User: The target is a globin-sensor domain-containing protein.

Target sequence: MAQVIDWPGRMQELADFVGLDQDGLELIQATREVVLAHGEELTASVYDNFLEFPESRRFFTDEHGDVNEDRLTRRKHSLMRWLRGSIDFQMDEDYPIRVLAMGIVHSHPPLHRSHLGSVPARFMIGTISYIQSAVADLLRREMDDPDLAMRAAAAWNKMLMLQLDIMLAGYVNEVPNEPVAGGPQYTGPGAE

Starting binder: DDDDDDTRRFTFEVGGREFEIIVEEDEDSITLIYLDKGKILIAHVEDDDLDPYLFDKNGQLIF

In silico complex, binder last:
């Protein structure tokens, strides 16, 4: 493989294929007030759902089976930031790479939780589906124009699929390289 | 007892180069560092841990 992958180009090609254009982006942006007004409820429901199923719950519990509440709060905060970024979706050169990085950290778990292994790709897919359904239900309940709500939900779906495509690209089919001499040497916080 | 209202500093080394990432106390972060020859270094801070990931010019994860 001799060429650098054009992640922005890949995302744009899929946007063209699914029909997400400027009108679709404006529909998503028009949902800003409704979605953000319910953003804390939406993000909390995602994590409540993860905690109800043993296979997803295990990523949020310690060795005793207890939920770390501080970490859960950070994860909800991060999801809220992701939600805002998704409403303000912009096809710039860095955004697809940030989405790829989200996929990488799930497929190649950090050292401190490497014993948990990869988050199965089906949970990435399932989470996107959960969010898509929750947003669609929210727009249907809260928007006065049902046709506009349906069109906005469809635009949300297209945008979420663009993100999902890139997140799943982080699940490479090759055996990961193991750390070798000259790889990262980590010095944690408070070294001084 | 040291940086709850302050930034957190993480230092790491890749290929003999030293990098420093400074993040807010209550945030996770993903920082992109574009390197020579099309490589991309991704520094992920989650809680109190930093994990670097390096992609080569072909999009292959190196570590």
């Amino acid at each position: 493989m001799a060429q650098v992958i054009d992640w922005p180009g890949r995302m744009q090609e899929l946007a063209d294929f699914v029909g997400l254009d400027q009108d679709g982006l404006e529909l998503i942006q028009a949902t800003r007030e409704v979605v953000l007004a319910h953003g804390e409820e939406l993000t909390a429901s995602v994590y409540d759902n993860f905690l109800e199923f043993p296979e997803s719950r295990r990523f949020f519990t310690d060795e005793h089976g207890d939920v770390n509440e501080d970490r859960l709060t950070r994860r909800k905060h991060s999801l809220m930031r992701w939600l805002r970024g998704s409403i303000d979706f912009q096809m710039d050169e860095d955004y697809p790479i940030r989405v790829l990085a989200m996929g990488i950290v799930h497929s190649h778990p950090p050292l401190h939780r490497s014993h948990l292994g990869s988050v199965p790709a089906r949970f990435m897919i399932g989470t996107i589906s959960y969010i898509q359904s929750a947003v669609a239900d929210l727009l249907r309940r809260e928007m006065d124009d049902p046709d506009l709500a349906m069109r906005a939900a469809a635009a949300w779906n297209k945008m979420l699929m663009l993100q999902l495509d890139i997140m799943l690209a982080g699940y490479v089919n090759e055996v990961p390289n193991e750390p070798v001499a000259g790889g990262p040497q980590y010095t944690g916080p408070g070294a001084e | 007892d040291d940086d709850d209202d302050d930034t957190r500093r993480f230092t790491f080394e890749v290929g003999g180069r030293e990098f420093e990432i400074i993040v807010e106390e209550d945030e996770d972060s993903i920082t992109l560092i574009y390197l020579d020859k099309g490589k991309i270094l991704i520094a992920h801070v989650e809680d109190d841990d930093l994990d670097p990931y390096l992609f080569d010019k072909n999009g292959q994860l190196i570590f």

Nothing here has been measured; all structures and effects on binding are a model's predictions.

The first step is V14A, in binder strand 1, where valine just grazes target P184. Is the variant predicted to bind worse than the start?

Model: Yes, worse, so V14 stays. No reliable binding pose emerges, which so faint a contact doesn't explain.

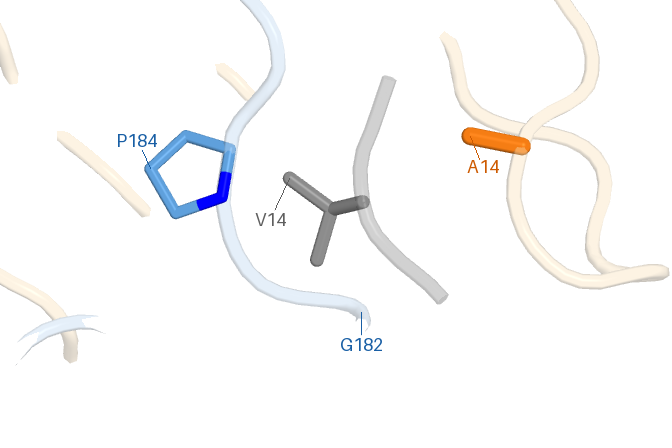
V14A overlaid on the earlier pose near target G182 and P184, with the old side chain gray, the new one orange and target residues blue. Here and below, any dashes link polar atoms that lie close in one sampled model; only those that persist from model to model count as bonds in the text.

User: Binder H44, in strand 4, rests against target V105. Is H44Y predicted to bind tighter or looser?

Model: Tighter, making it the best design so far. The pose shifts: Y44 touches target V105 and P110, while binder D47 no longer rests on target R71. The larger ring probably covers this nonpolar patch better.

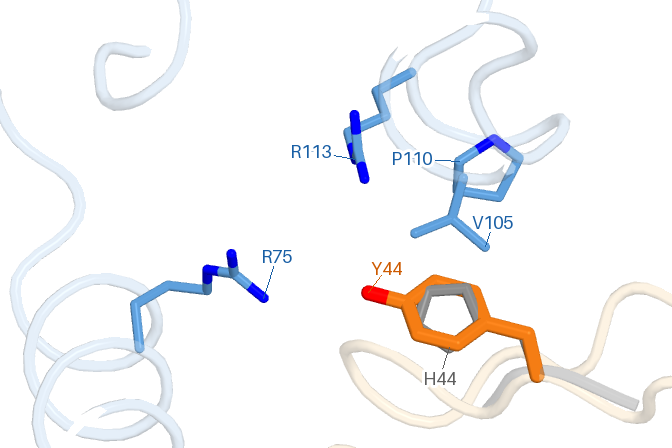
H44Y with target V105 and P110.

User: Binder L32, in strand 3, contacts target D94, I97 and R98, and the binder's loop residue N58 brushes target V4 and I5. What would you anticipate from L32I with N58Y?

Model: A predicted improvement, and both carry forward. I32 drops the R98 contact, while Y58 lies against target A2, Q3 and V4. Binder K57 now touches target V4 and makes a backbone hydrogen bond with I5. Binder I42 reaches target I97, and binder R8 no longer sits near the like-charged target R74. Holding the target's N-terminus may help, but neither substitution can be credited alone.

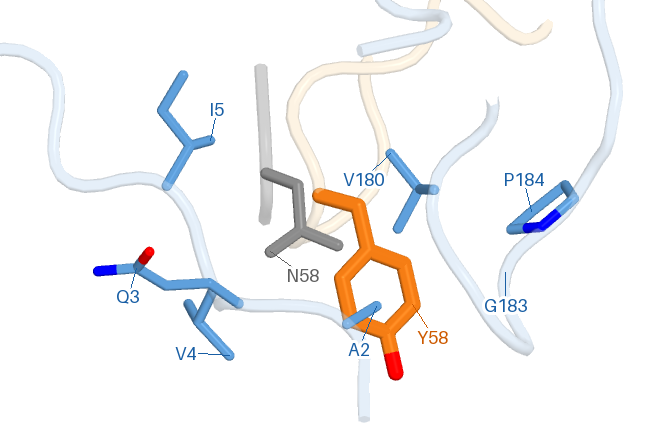
N58Y with target A2, Q3, V4 and I5.

User: Binder loop residue I62 has no lasting target contact. Is I62L worse than the best design so far?

Model: Yes, far worse in the prediction, with no dependable pose. The contacts don't explain it, and I62 stays.

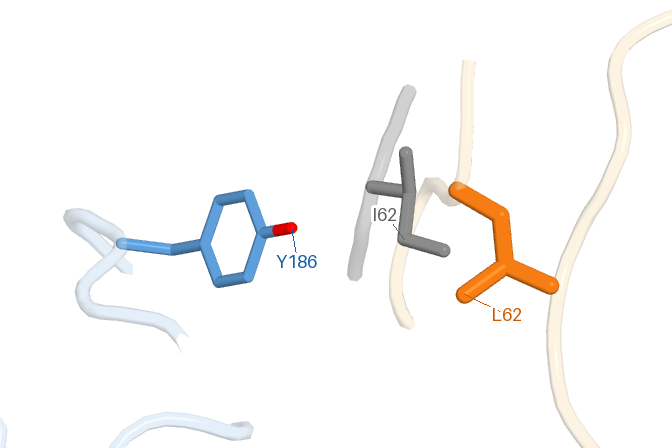
I62L overlaid on the earlier pose near target Y186.

User: Binder Y34, in strand 3, hydrogen-bonds to target D94. Is Y34H tighter or looser?

Model: Much looser, by prediction, so Y34 stays. The model cannot place the variant reliably; histidine may be too short to reach D94.

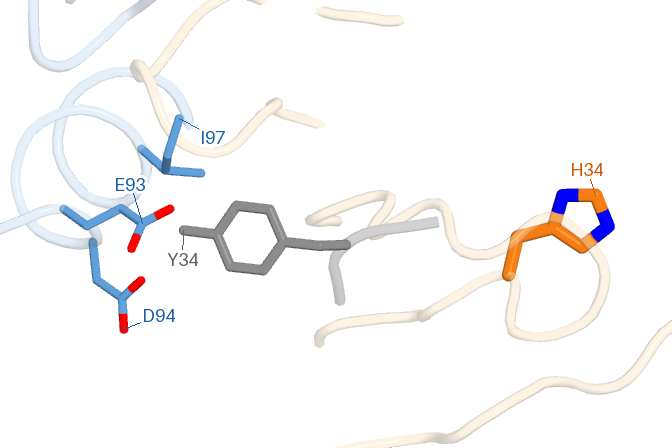
Y34H overlaid on the earlier pose near target E93, D94 and I97.

User: Binder F55, in strand 5, sits against target L100 and I104. What would you expect from F55L?

Model: A steep decline in predicted binding, with no settled pose. Leucine probably cannot fill this hydrophobic patch as the ring does, and F55 is kept.

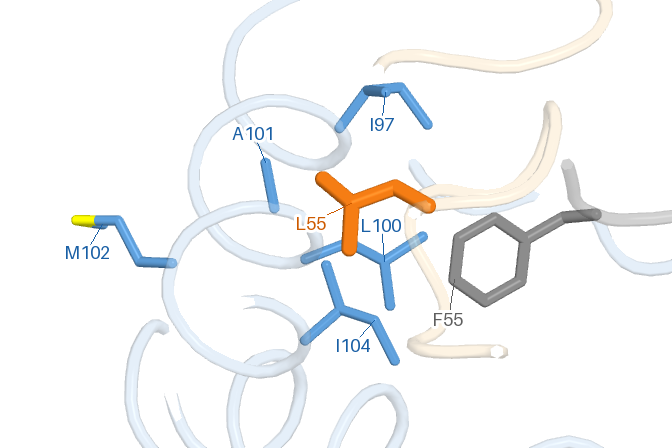
F55L overlaid on the earlier pose near target L100 and I104.

User: Binder Y58 lies along target A2, Q3 and V4. Does Y58L bind worse?

Model: Yes, it is predicted to be far worse and is dropped. Its placement is uncertain, perhaps because leucine offers this partly polar stretch neither a flat ring nor a polar group.

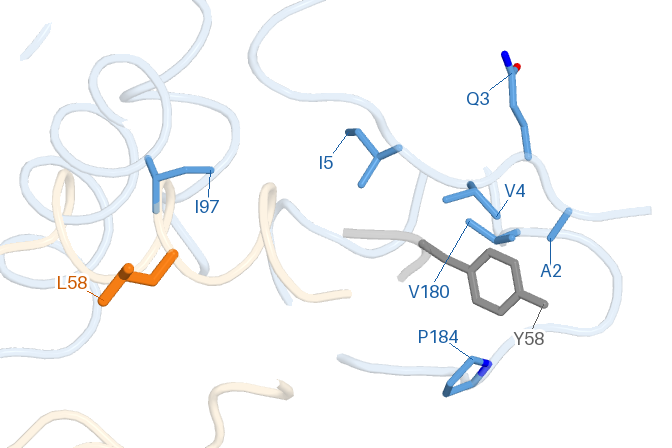
Y58L overlaid on the earlier pose near target A2, Q3 and V4.

User: Binder Y44 covers target V105 and P110. Is Y44Q a tighter or a looser binder?

Model: Much looser in the model, so Y44 remains. No trustworthy pose is found. Flexible, polar glutamine is probably a poor match for a valine and a proline that favor a broad ring.

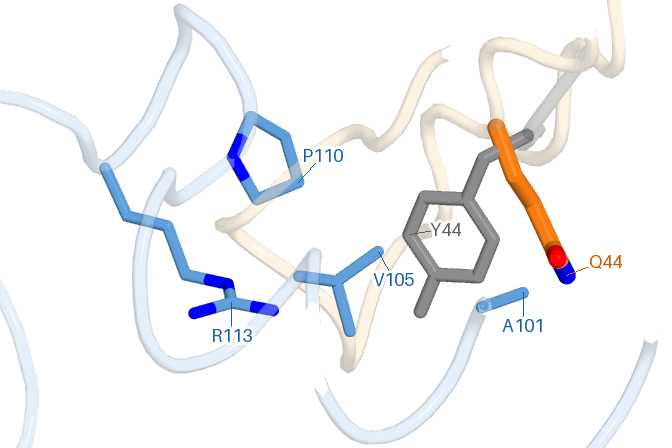
Y44Q overlaid on the earlier pose near target V105 and P110.

User: The next step is Y58F, at the binder tyrosine beside target A2, Q3 and V4. What would you anticipate?

Model: A large predicted decline, with the binder's position left in doubt, so Y58 stays. Only the hydroxyl is removed, so a ring alone seems insufficient; leucine lacks that polar group too. No specific hydrogen bond accounts for the loss.

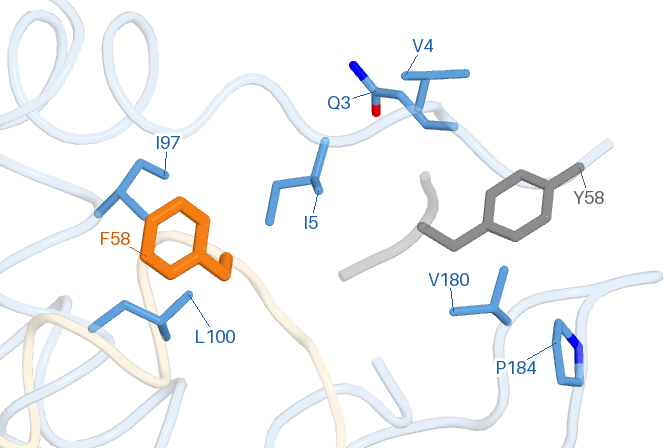
Y58F overlaid on the earlier pose near target Q3, V4 and I5.

User: Neither binder E18, in strand 2, nor binder I62 touches the target consistently. Is E18K with I62L worse at binding?

Model: Yes, far worse by prediction, and neither is kept. The pair yields no reliable pose. I62L alone is already very damaging, so this says little about E18K.

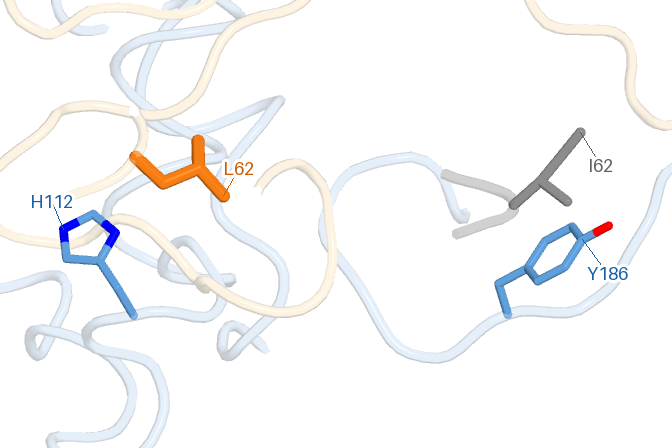
I62L overlaid on the earlier pose near target H112 and Y186.

User: In the binder's loops, E27 rests on target R81 and forms a salt bridge with it, while L61 contacts target I104, H108 and V172. Is E27K with L61K tighter or looser?

Model: It is computed to be much looser, and both are discarded. The model settles on no pose. K27 would face a like charge at R81, and K61 would bring charge to a largely nonpolar patch. Either could hurt, and this step cannot separate them.

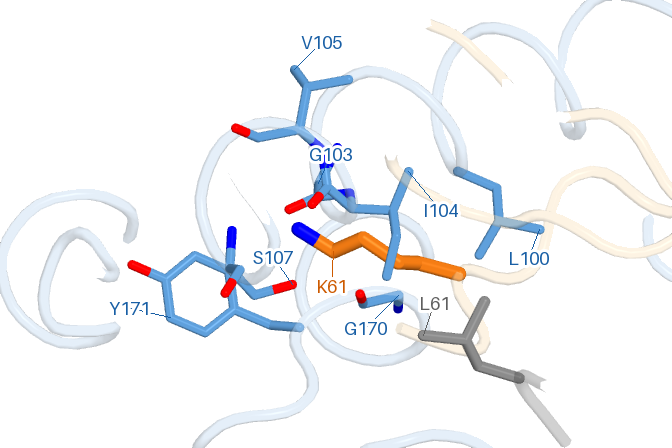
L61K overlaid on the earlier pose near target L100, I104 and S107.

User: Binder loop residue D28 makes a salt bridge with target R75 and a hydrogen bond to target S78. What should D28N do?

Model: Predicted binding falls sharply, so D28 stays. There is no dependable pose to inspect, but asparagine keeps the size and removes the charge, which suggests that the salt bridge matters.

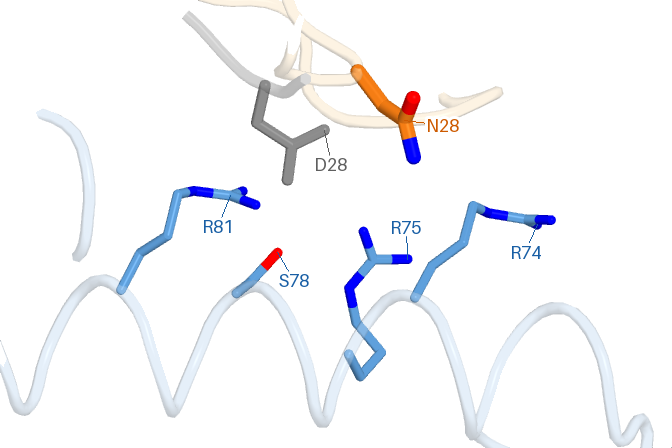
D28N overlaid on the earlier pose near target R75 and S78.

User: Binder T11, in strand 1, and P52, in strand 5, have no persistent target contacts. Is T11R with P52V worse than the best design so far?

Model: Yes, it is modelled as worse, and neither carries forward. The pose shifts and engages the target's C-terminal tail. R11 touches target T187 and pairs with its backbone, while V52 contacts target P184 and Y186, with a backbone hydrogen bond to the latter. Binder F12, E13 and V14 also meet the tail, but binder Y53 stops packing against target H108. The added contacts may not repay a disturbed main interface, though neither substitution can be blamed alone.

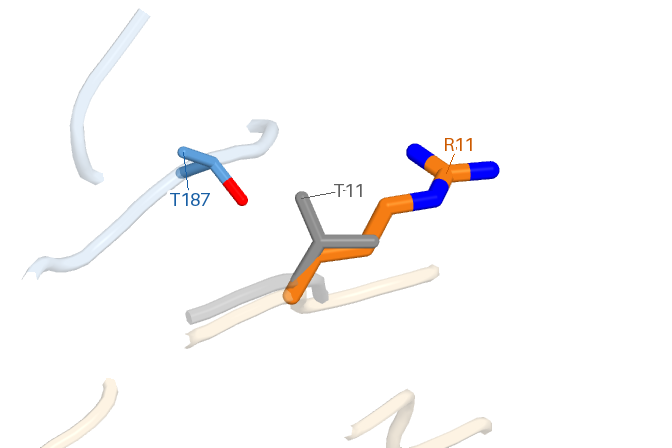
T11R near target T187, with the old binder overlaid on the new pose.

User: Binder Y44 sits on target V105 and P110, and binder loop residue D47 lies against target R74 in a salt bridge. Is Y44H with D47G tighter or looser?

Model: Much looser in the prediction, with no convincing pose, so Y44 and D47 remain. Histidine undoes an earlier gain, while glycine removes a charge pair and may loosen the loop. Their shares of the loss are unknown.

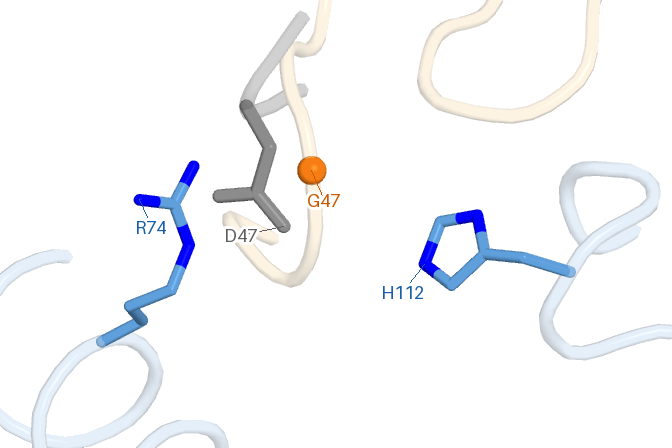
D47G with target R74 and H112.

User: Binder D49, in strand 5, leans on target H112. What would you expect from D49K?

Model: An improvement in predicted binding, making this the best design so far. K49 still touches H112, and binder D47 stops packing against target R74 but keeps the salt bridge. Lysine might ease repulsion among the binder's acidic E46, D47 and D51, but the contacts give no clear explanation.

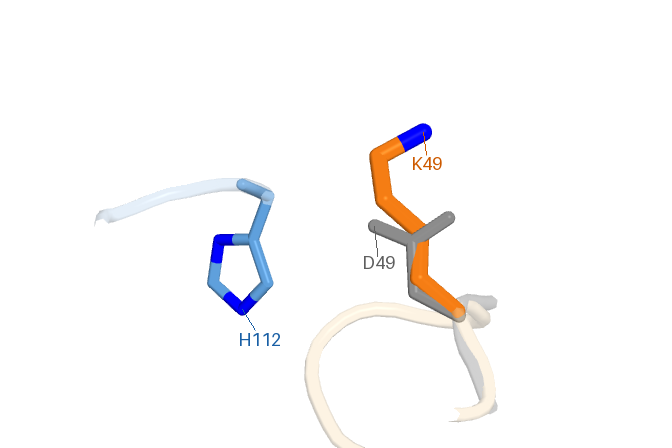
D49K with target H112.

User: In that design, binder L61 contacts target I104 and H108. Does L61K on its own bind worse?

Model: Yes, it is predicted to be far worse, so L61 stays. K61 keeps H108 but loses I104. Binder F55 also leaves target L100, and binder K57 loses its backbone bond to target I5. Binder I32 gains a contact with target R98, and binder D47 a hydrogen bond to target H112, apparently without compensating. A charge here probably unsettles the hydrophobic cluster around I104.

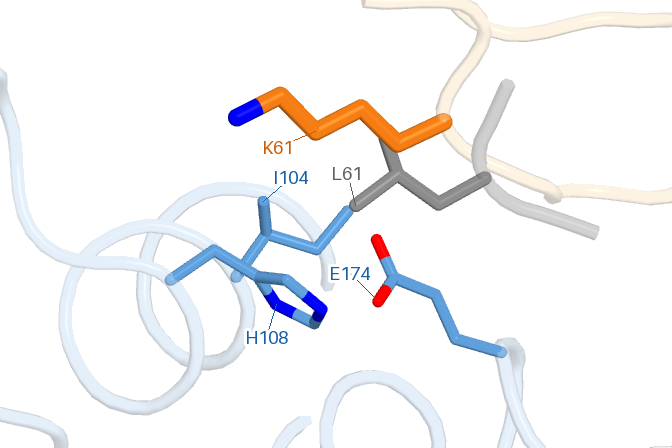
L61K with target I104, H108 and E174.

User: Which design is best overall, and what does this target want from a binder?

Model: The best carries L32I, H44Y, D49K and N58Y. It is predicted to bind far better than the start, and the model is confident in its interface.

Final sequence: DDDDDDTRRFTFEVGGREFEIIVEEDEDSITIIYLDKGKILIAYVEDDKLDPYLFDKYGQLIF

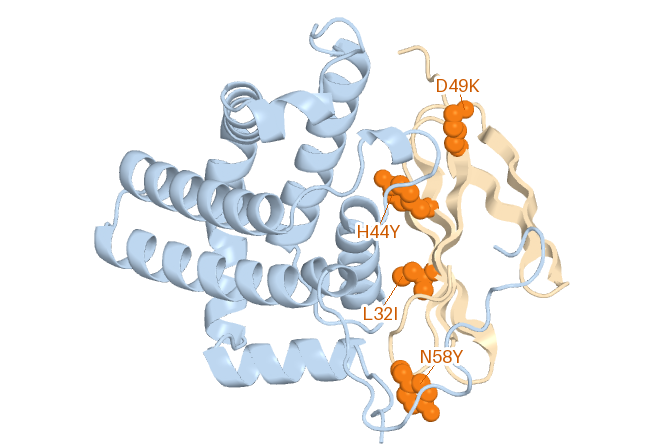
The final complex, with the target pale blue, the binder pale orange and the side chains that differ from the start as orange spheres.

The predictions favor a hydrophobic sheet face against the target's helical stretch from I97 to V105. Binder I30, I32, I40 and I42 cover target I97 and A101, while binder Y53, F55 and L61 gather around target I104. Binder position 55 prefers phenylalanine to leucine, 61 prefers leucine to lysine, and 44 prefers tyrosine to histidine or glutamine.

Around that core, they favor binder tyrosines at 34, to reach target D94, and at 58, along the target's N-terminus beside the backbone bond from binder K57. Acidic binder residues E27, D28, E46 and D47 pair with target R81, R75, R113 and R74 respectively, though only D28 is changed in isolation. At binder position 49, lysine does better than aspartate.

The predictions argue against shrinking the aromatic contacts, removing the hydroxyl of binder Y58, neutralizing D28 or putting lysine at 61. Extra contacts with the target's tail need not help, and binder V14 and I62 are best left alone, although they make little or no contact with the target.